Client: A histidine sits on a helix in the middle of this site, with an arginine and a glutamate nearby. The target is a Burkholderiaceae nucleoside 2-deoxyribosyltransferase: MKLYLAGPMTGLSKLNLRAFHEEAARLRAMGYEIANPVEFNVDRNAGWQACMRVDIPELVKCDGVRMLGDWESSPDATLERHIAMKLGMKVEYARQMMV

The starting nanobody, numbered sequentially rather than by an antibody scheme, is: EVQLVESGGGLVQPGGSLRLSCAASGRTSNTDFMAWFRQAPGQEREFVAGIFVSDGKTLYADSVRGRFTNSRDNSKNTLYLQMNSLRAEDTAVYYCAAWGEVYDSSRGYYTLKLYWGQGTLVTVSS

Backbone model:
């Protein structure tokens, strides 16, 4: 089963690389194959549209998406979740708190 | 810019050991995570081991846990991979990678820059 990781990564705020790498390692240890966008060979300085042209094809090849914490604050992660939902992909959340 | 140079690859018998080095040079102050990946012929590149520069926490692929040890010499900006109990399936080109945060003053925010080395070949064969 292959999952795409989605969460806050780009924009005006500092990059959140640790969350991506830690969740990827956790899921890989459980036997998942992971598409981790911070591992893609793409120049993130090439602009939002160029990055999404790399990210979206990788997203749609996956069986599901794993939403990292604070994904709601990321327009890119929110878009990726929306695409996954419209394509009938599995949508999972890393933070499953009973609050 | 960050430049990464891997070394230490070679031919080794099953059960043997190798130590890979990745020397990082250039603008390394904004690099928080470094890792090893490997790619066997006809296979997708796979994560092997990673380390966070800030606190030394290491992450391992399940296939290498307990056999490989990832470490870093902070004073030399050098990443090491000690590979023990090597198996034929460990045969691959091993790549060093580093993740940097680059401030783009023209855009006013940080962006991701991923740097790769050229790779070093590890062959495990009797």
């Amino acid at each position: 089963m292959k999952l795409y990781l989605a969460g806050p990564m780009t924009g005006l705020s500092k990059l959140n690389l640790r969350a991506f790498h830690e969740e990827a390692a956790r899921l890989r240890a459980m036997g998942y194959e992971i598409a981790n966008p911070v591992e893609f060979n793409v120049d993130r300085n090439a602009g939002w549209q160029a990055c999404m042209r790399v990210d979206i094809p990788e997203l749609v090849k996956c069986d599901g998406v794993r939403m990292l914490g604070d994904w709601e604050s990321s327009p890119d992660a929110t878009l990726e979740r929306h695409i996954a939902m419209k394509l009938g992909m599995k949508v999972e959340y890393a933070r499953q708190m009973m609050v | 810019e960050v430049q990464l140079v891997e070394s230490g690859g070679g031919l080794v018998q099953p059960g043997g050991s190798l130590r890979l080095s990745c020397a990082a040079s250039g603008r390394t102050s904004n690099t928080d995570f470094m890792a090893w990946f490997r790619q066997a012929p006809g296979q997708e590149r796979e994560f092997v081991a990673g380390i966070f520069v800030s606190d030394g926490k290491t992450l391992y692929a399940d296939s290498v846990r307990g056999r490989f040890t990832n470490s870093r010499d902070n004073s030399k900006n050098t990443l090491y991979l000690q590979m023990n109990s090597l198996r034929a399936e460990d045969t691959a080109v091993y790549y060093c990678a580093a993740w940097g945060e680059v401030y783009d003053s023209s855009r006013g925010y940080y962006t991701l820059k991923l740097y790769w080395g050229q790779g070093t070949l590890v062959t495990v064969s009797s």

Consultant: Every structure here is computed, and every effect on binding is inferred from those models rather than measured. Each trial edits the nanobody and is compared with the baseline, the best design so far.

Client: The first trial changes phenylalanine 33 to glutamate in CDR1 and tyrosine 109 to glycine in CDR3. Phe33 rests against target His21, while Tyr109 has no steady partner. Is the interaction likely to be reinforced?

Consultant: No, it is predicted to be badly undermined, with no reliable docking. Replacing a ring with a charge beside the histidine may be costly, as may a floppier CDR3.

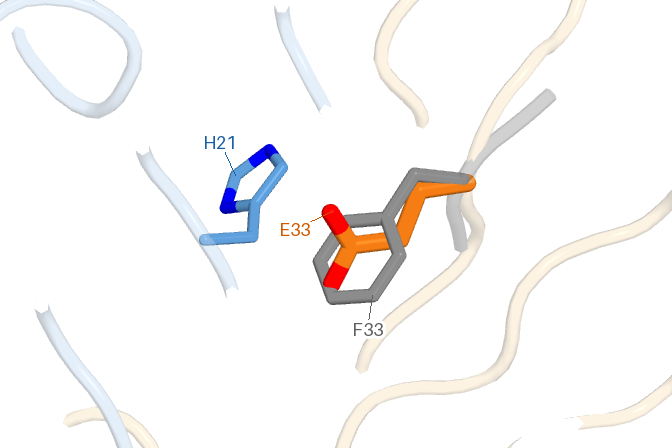
Phenylalanine 33 to glutamate, overlaid on the earlier pose by target His21, with the old side chain gray, the new orange and target residues blue. Only one of the repeated predictions is pictured each time, with dashes for its possible hydrogen bonds; the text goes by what most predictions agree on, which may be fewer bonds.

Client: In CDR3, take glutamate 101 to glutamine and arginine 107 to leucine. Glu101 touches target Lys14, and Arg107 hydrogen-bonds to the target's Asn45 backbone. Is that bad news for binding?

Consultant: No, good news: predicted binding rises, and this becomes the baseline. Gln101 meets target Lys14, Leu15 and Leu17 and hydrogen-bonds to the Leu15 backbone, while Leu107 finds no steady partner. A neutral amide can donate a hydrogen bond where a carboxylate cannot, which may explain the gain.

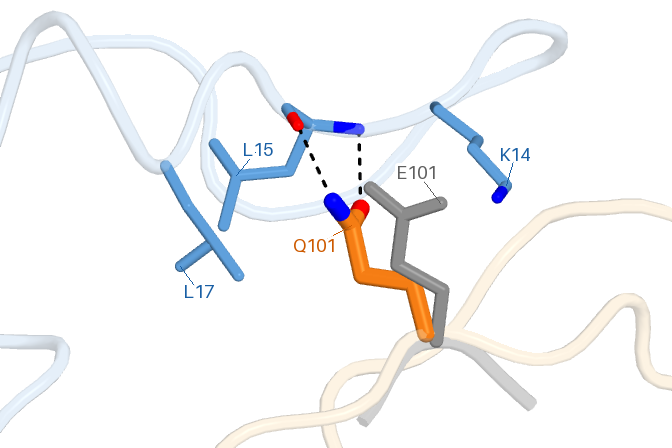
Glutamate 101 to glutamine, with target Lys14, Leu15 and Leu17.

Client: What would you expect from leucine 59 to phenylalanine in CDR2, with tryptophan 99 to threonine in CDR3? Leu59 covers target His21, Glu22 and Ala25. Trp99 spans target Leu17, His21, Val38 and Glu39 and hydrogen-bonds to the Val38 backbone.

Consultant: Binding is predicted to weaken. Phe59 keeps the same partners, but Thr99 only grazes target Leu17, and contacts shift elsewhere. Threonine seems too small to fill the tryptophan's space.

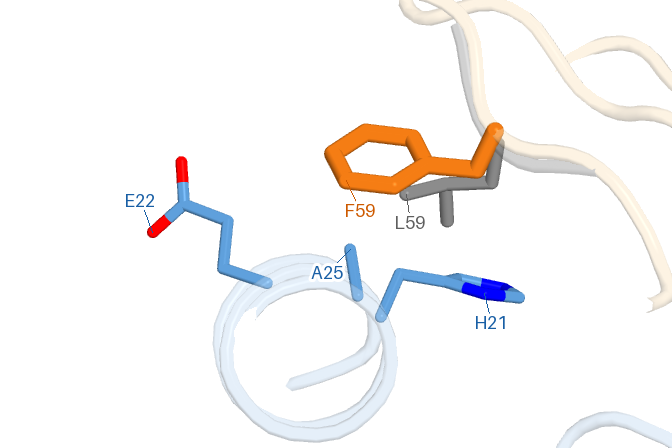
Leucine 59 to phenylalanine, the old binder overlaid on the new pose, with target His21, Glu22 and Ala25.

Client: Consider lysine 57 to leucine in CDR2, with glutamine 101 to glutamate. Lys57 forms a salt bridge with target Glu22, close to the like-charged Arg18, and Gln101 holds the target's Leu15 backbone. How does that variant fare?

Consultant: Far worse in the predictions, with no dependable pose. The starting design docks with Glu101, so the lost salt bridge is the stronger suspect.

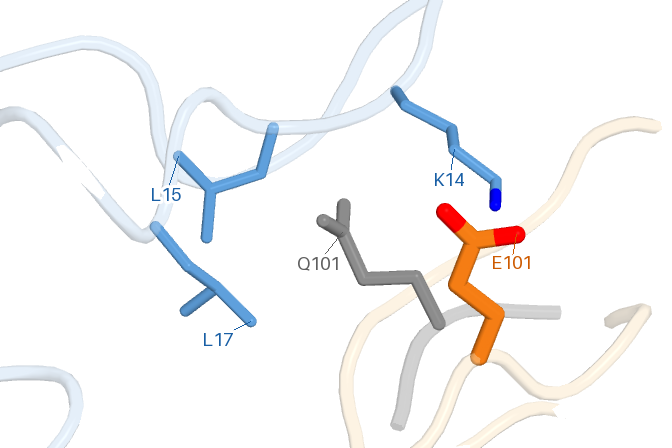
Glutamine 101 to glutamate, overlaid on the earlier pose by target Lys14, Leu15 and Leu17.

Client: In CDR3, Leu112 touches target Leu17, Val38 and Arg44, and Leu114 touches target Glu39. Would leucine 112 to proline and leucine 114 to isoleucine reinforce the interaction?

Consultant: No, they are expected to undermine it. Ile114 still meets target Glu39, while Pro112 trades target Val38 for Leu15. Proline's short ring may cover this nonpolar patch less well.

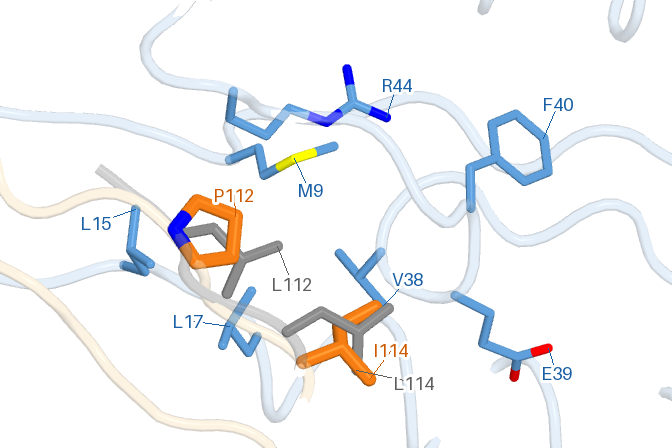
Leucine 112 to proline and leucine 114 to isoleucine, with target Leu15, Leu17, Val38, Glu39 and Arg44.

Client: Now take aspartate 32 to tyrosine in CDR1, with leucine 112 to isoleucine. Asp32 only brushes target Lys14 and Leu17, and Leu112 sits against target Leu17, Val38 and Arg44. Does binding suffer?

Consultant: No, it is predicted to improve, and both edits join the baseline. Tyr32 lies against target Leu17 and His21 and hydrogen-bonds to the histidine. Ile112 keeps the same partners, while binder Trp99 loses target Leu17. The tyrosine plausibly fills underused space, though the edits are not separated.

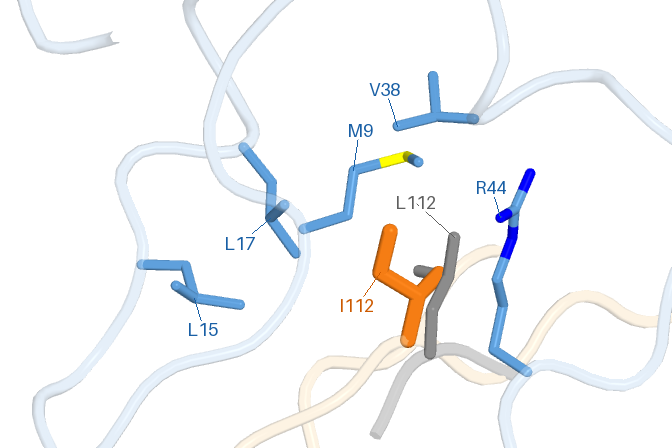
Leucine 112 to isoleucine, with target Met9, Leu15, Leu17, Val38 and Arg44.

Client: What would phenylalanine 33 to tryptophan do, together with serine 54 to alanine in CDR2? Phe33 leans on target His21, and Ser54 just reaches target Arg18.

Consultant: They are expected to weaken binding greatly, as the models cannot place the nanobody with any certainty. The larger ring may crowd the histidine, though the lost serine hydroxyl could matter too.

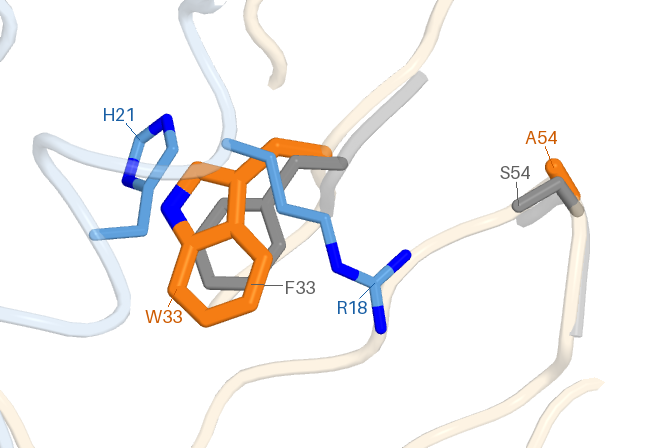
Phenylalanine 33 to tryptophan and serine 54 to alanine, overlaid on the earlier pose by target Arg18 and His21.

Client: How does lysine 57 to serine with leucine 59 to tyrosine compare? Lys57 pairs with target Glu22, and Leu59 covers target His21, Glu22 and Ala25.

Consultant: It is predicted to fare far worse, with no trustworthy complex. Serine cannot make the salt bridge, and tyrosine may be too bulky against the helix.

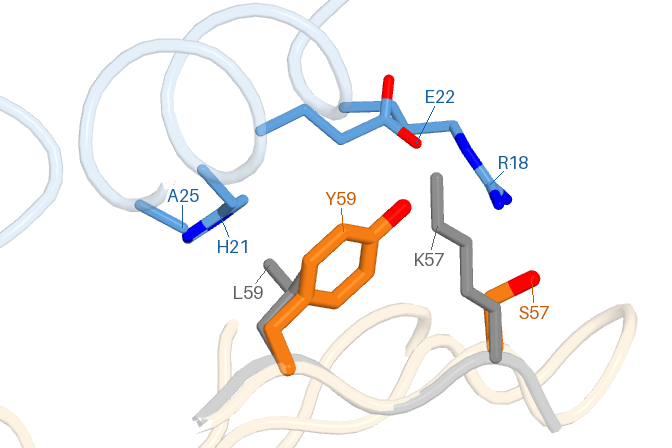
Lysine 57 to serine and leucine 59 to tyrosine, overlaid on the earlier pose by target Arg18, His21, Glu22 and Ala25.

Client: In CDR2, Phe52 contacts target Arg18, His21 and Glu22, and Asp55 forms a salt bridge with that arginine. Are phenylalanine 52 to tyrosine and aspartate 55 to arginine likely to reinforce things?

Consultant: No, they are predicted to undermine binding severely, and no convincing pose emerges. Arg55 would face another positive charge, and the added hydroxyl may not fit.

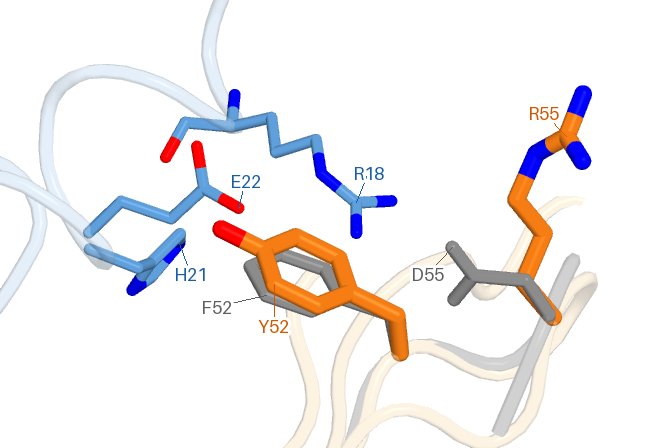
Phenylalanine 52 to tyrosine and aspartate 55 to arginine, overlaid on the earlier pose by target Arg18, His21 and Glu22.

Client: In CDR3, Asp104 skims target Asn45, and Ser106 has no steady partner. Are aspartate 104 to serine and serine 106 to arginine bad news?

Consultant: No, good news: modelled binding rises, and both are carried forward. Ser104 hydrogen-bonds to target Asn45, Arg106 to its backbone, and binder Leu107 now reaches target Gly47. The new donors seem to secure this edge of the site together.

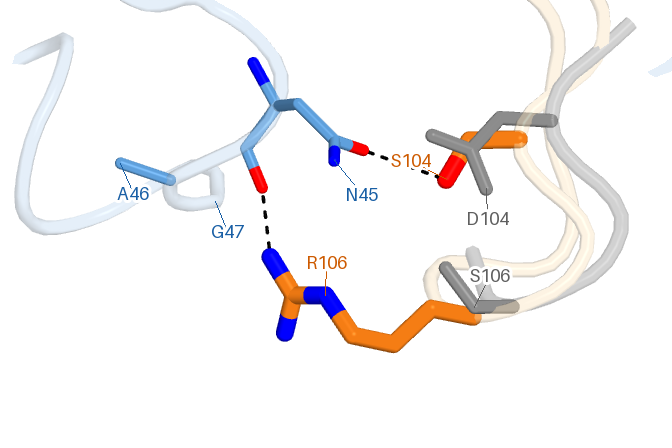
Aspartate 104 to serine and serine 106 to arginine, with target Asn45, Ala46 and Gly47.

Client: What do you expect from phenylalanine 33 to serine, with tyrosine 110 to glutamine in CDR3? Phe33 touches target His21. Tyr110 lies along target Leu12, Ser13 and Lys14 and makes a backbone-to-backbone hydrogen bond with target Gly11.

Consultant: Predicted binding falls sharply, with the docking left uncertain. Glutamine could keep the backbone bond, so the loss of one or both rings is the likelier cause.

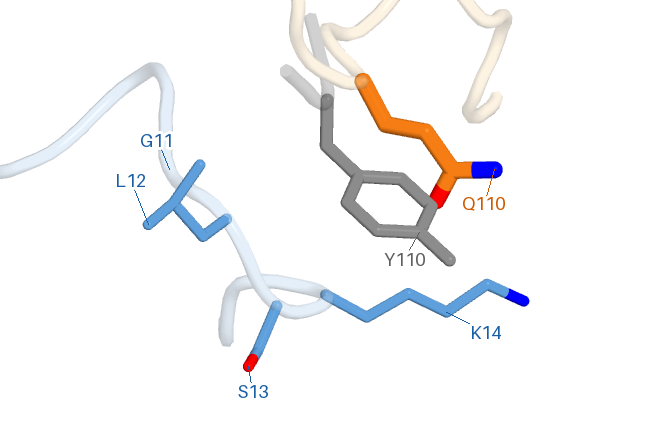
Tyrosine 110 to glutamine, overlaid on the earlier pose by target Gly11, Leu12, Ser13 and Lys14.

Client: Tyr32 touches target Leu17 and hydrogen-bonds to target His21, whose helix Leu59 also covers. How does tyrosine 32 to phenylalanine with leucine 59 to serine fare?

Consultant: Far worse, by prediction, with no settled pose. One edit removes a hydrogen-bonding hydroxyl and the other removes nonpolar cover, and either could be responsible.

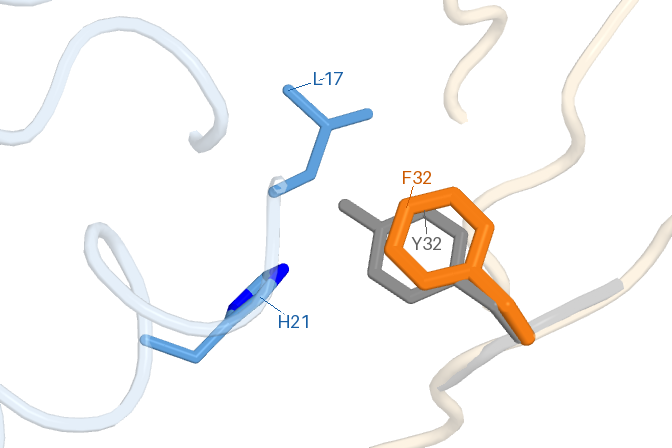
Tyrosine 32 to phenylalanine, overlaid on the earlier pose by target Leu17 and His21.

Client: Leu107 rests on target Asn45 and Gly47, and Leu114 on target Glu39. Would leucine 107 to tyrosine and leucine 114 to tryptophan reinforce the interaction?

Consultant: No, it is likely heavily undermined, and the models find no firm arrangement. There may be too little room for a large ring at one or both positions.

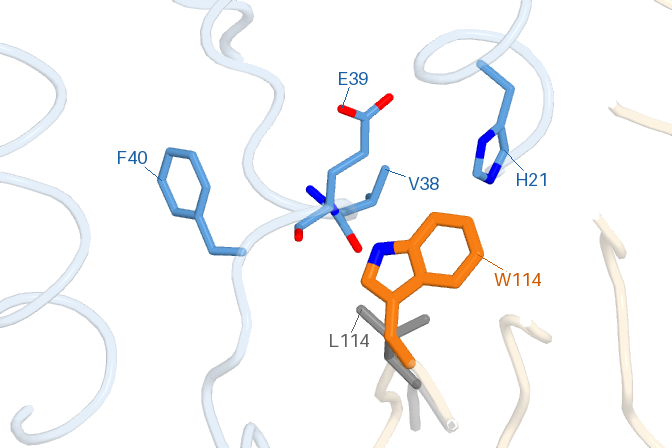
Leucine 114 to tryptophan, overlaid on the earlier pose by target His21, Val38, Glu39 and Phe40.

Client: Lys57 pairs with target Glu22 near Arg18, and Ile112 now contacts target Met9, Leu17 and Val38. Do lysine 57 to arginine and isoleucine 112 to glutamine hurt?

Consultant: Yes, predicted binding suffers greatly, and the pose becomes unreliable. Glutamine brings a polar group to an oily patch. Arginine keeps the charge, but its bulk may sit poorly beside target Arg18.

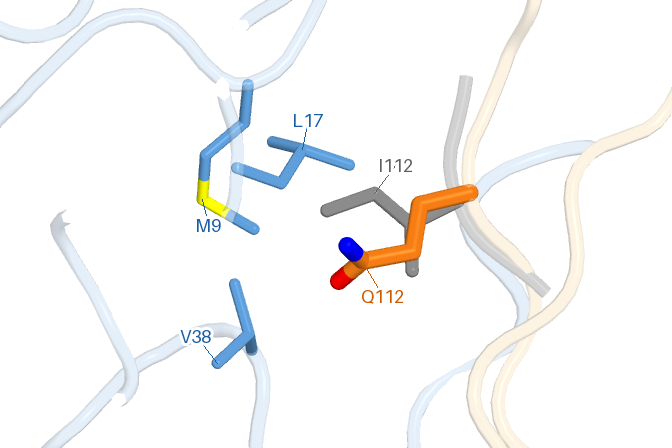
Isoleucine 112 to glutamine, overlaid on the earlier pose by target Met9, Leu17 and Val38.

Client: What would glutamine 101 to tyrosine and glycine 108 to isoleucine do in CDR3? Gln101 touches target Lys14, Leu15 and Leu17 and bonds to the Leu15 backbone, while Gly108 grazes target Leu12.

Consultant: They are expected to weaken binding. Tyr101 keeps only target Lys14, and Ile108 still hardly reaches target Leu12. Elsewhere CDR3 gains contact with target Arg44 but loses Met9 and Gly47. The missing backbone hydrogen bond may contribute.

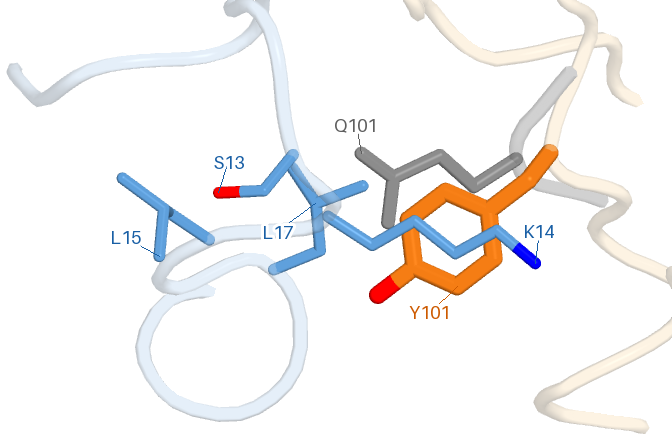
Glutamine 101 to tyrosine, with target Ser13, Lys14, Leu15 and Leu17.

Client: Phe52 lies against target Arg18, His21 and Glu22, and Asp55 pairs with the arginine. How does phenylalanine 52 to methionine with aspartate 55 to asparagine fare?

Consultant: Far worse in the models, with no credible docking. Asparagine keeps the shape but loses the charge, and methionine lacks the flat ring, so either may matter.

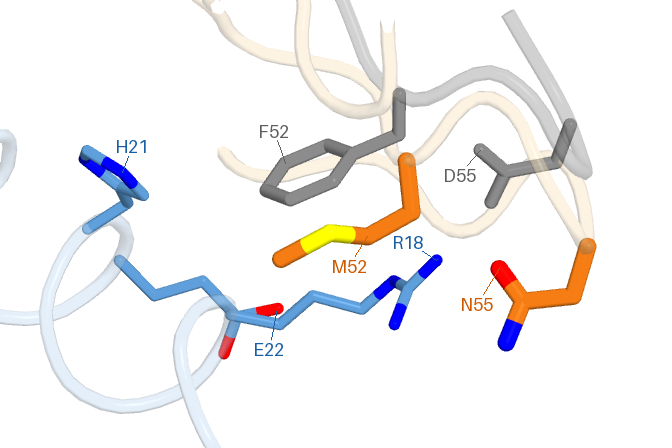
Phenylalanine 52 to methionine and aspartate 55 to asparagine, overlaid on the earlier pose by target Arg18, His21 and Glu22.

Client: Which design is best overall?

Consultant: The baseline carrying Tyr32, Gln101, Ser104, Arg106, Leu107 and Ile112, which has a confidently modelled interface and is predicted to bind far better than the start: EVQLVESGGGLVQPGGSLRLSCAASGRTSNTYFMAWFRQAPGQEREFVAGIFVSDGKTLYADSVRGRFTNSRDNSKNTLYLQMNSLRAEDTAVYYCAAWGQVYSSRLGYYTIKLYWGQGTLVTVSS

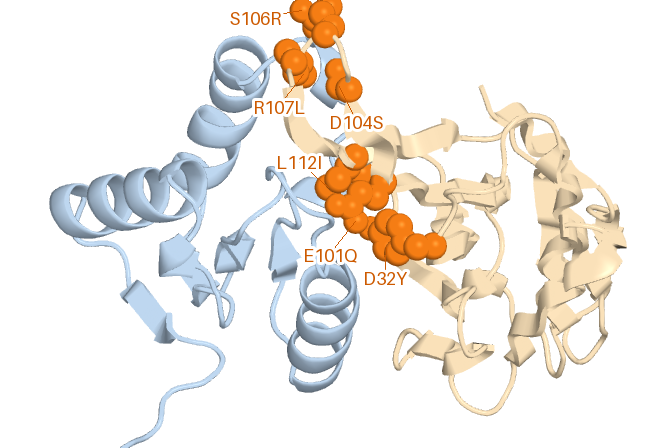
The final complex, with the target pale blue, the binder pale orange and the changed side chains as orange spheres.

Client: So what does this target want from a binder?

Consultant: The predictions favor surrounding target His21 with binder Tyr32, Phe33, Phe52, Leu59 and Trp99, and matching the charges beside it: binder Asp55 to target Arg18, and binder Lys57 to target Glu22. In CDR3 they favor a branched nonpolar residue at 112 against target Leu17 and Val38, Tyr110 along the target's Gly11 loop, an amide at 101 for the target's Leu15 backbone, and hydrogen-bond donors at 104 and 106 for target Asn45.

They disfavor breaking either salt bridge, swapping Phe33 or Leu59, shrinking Trp99, putting proline or glutamine at 112, and adding large rings at 107 and 114. Since the edits come in pairs, each single-position preference remains an inference.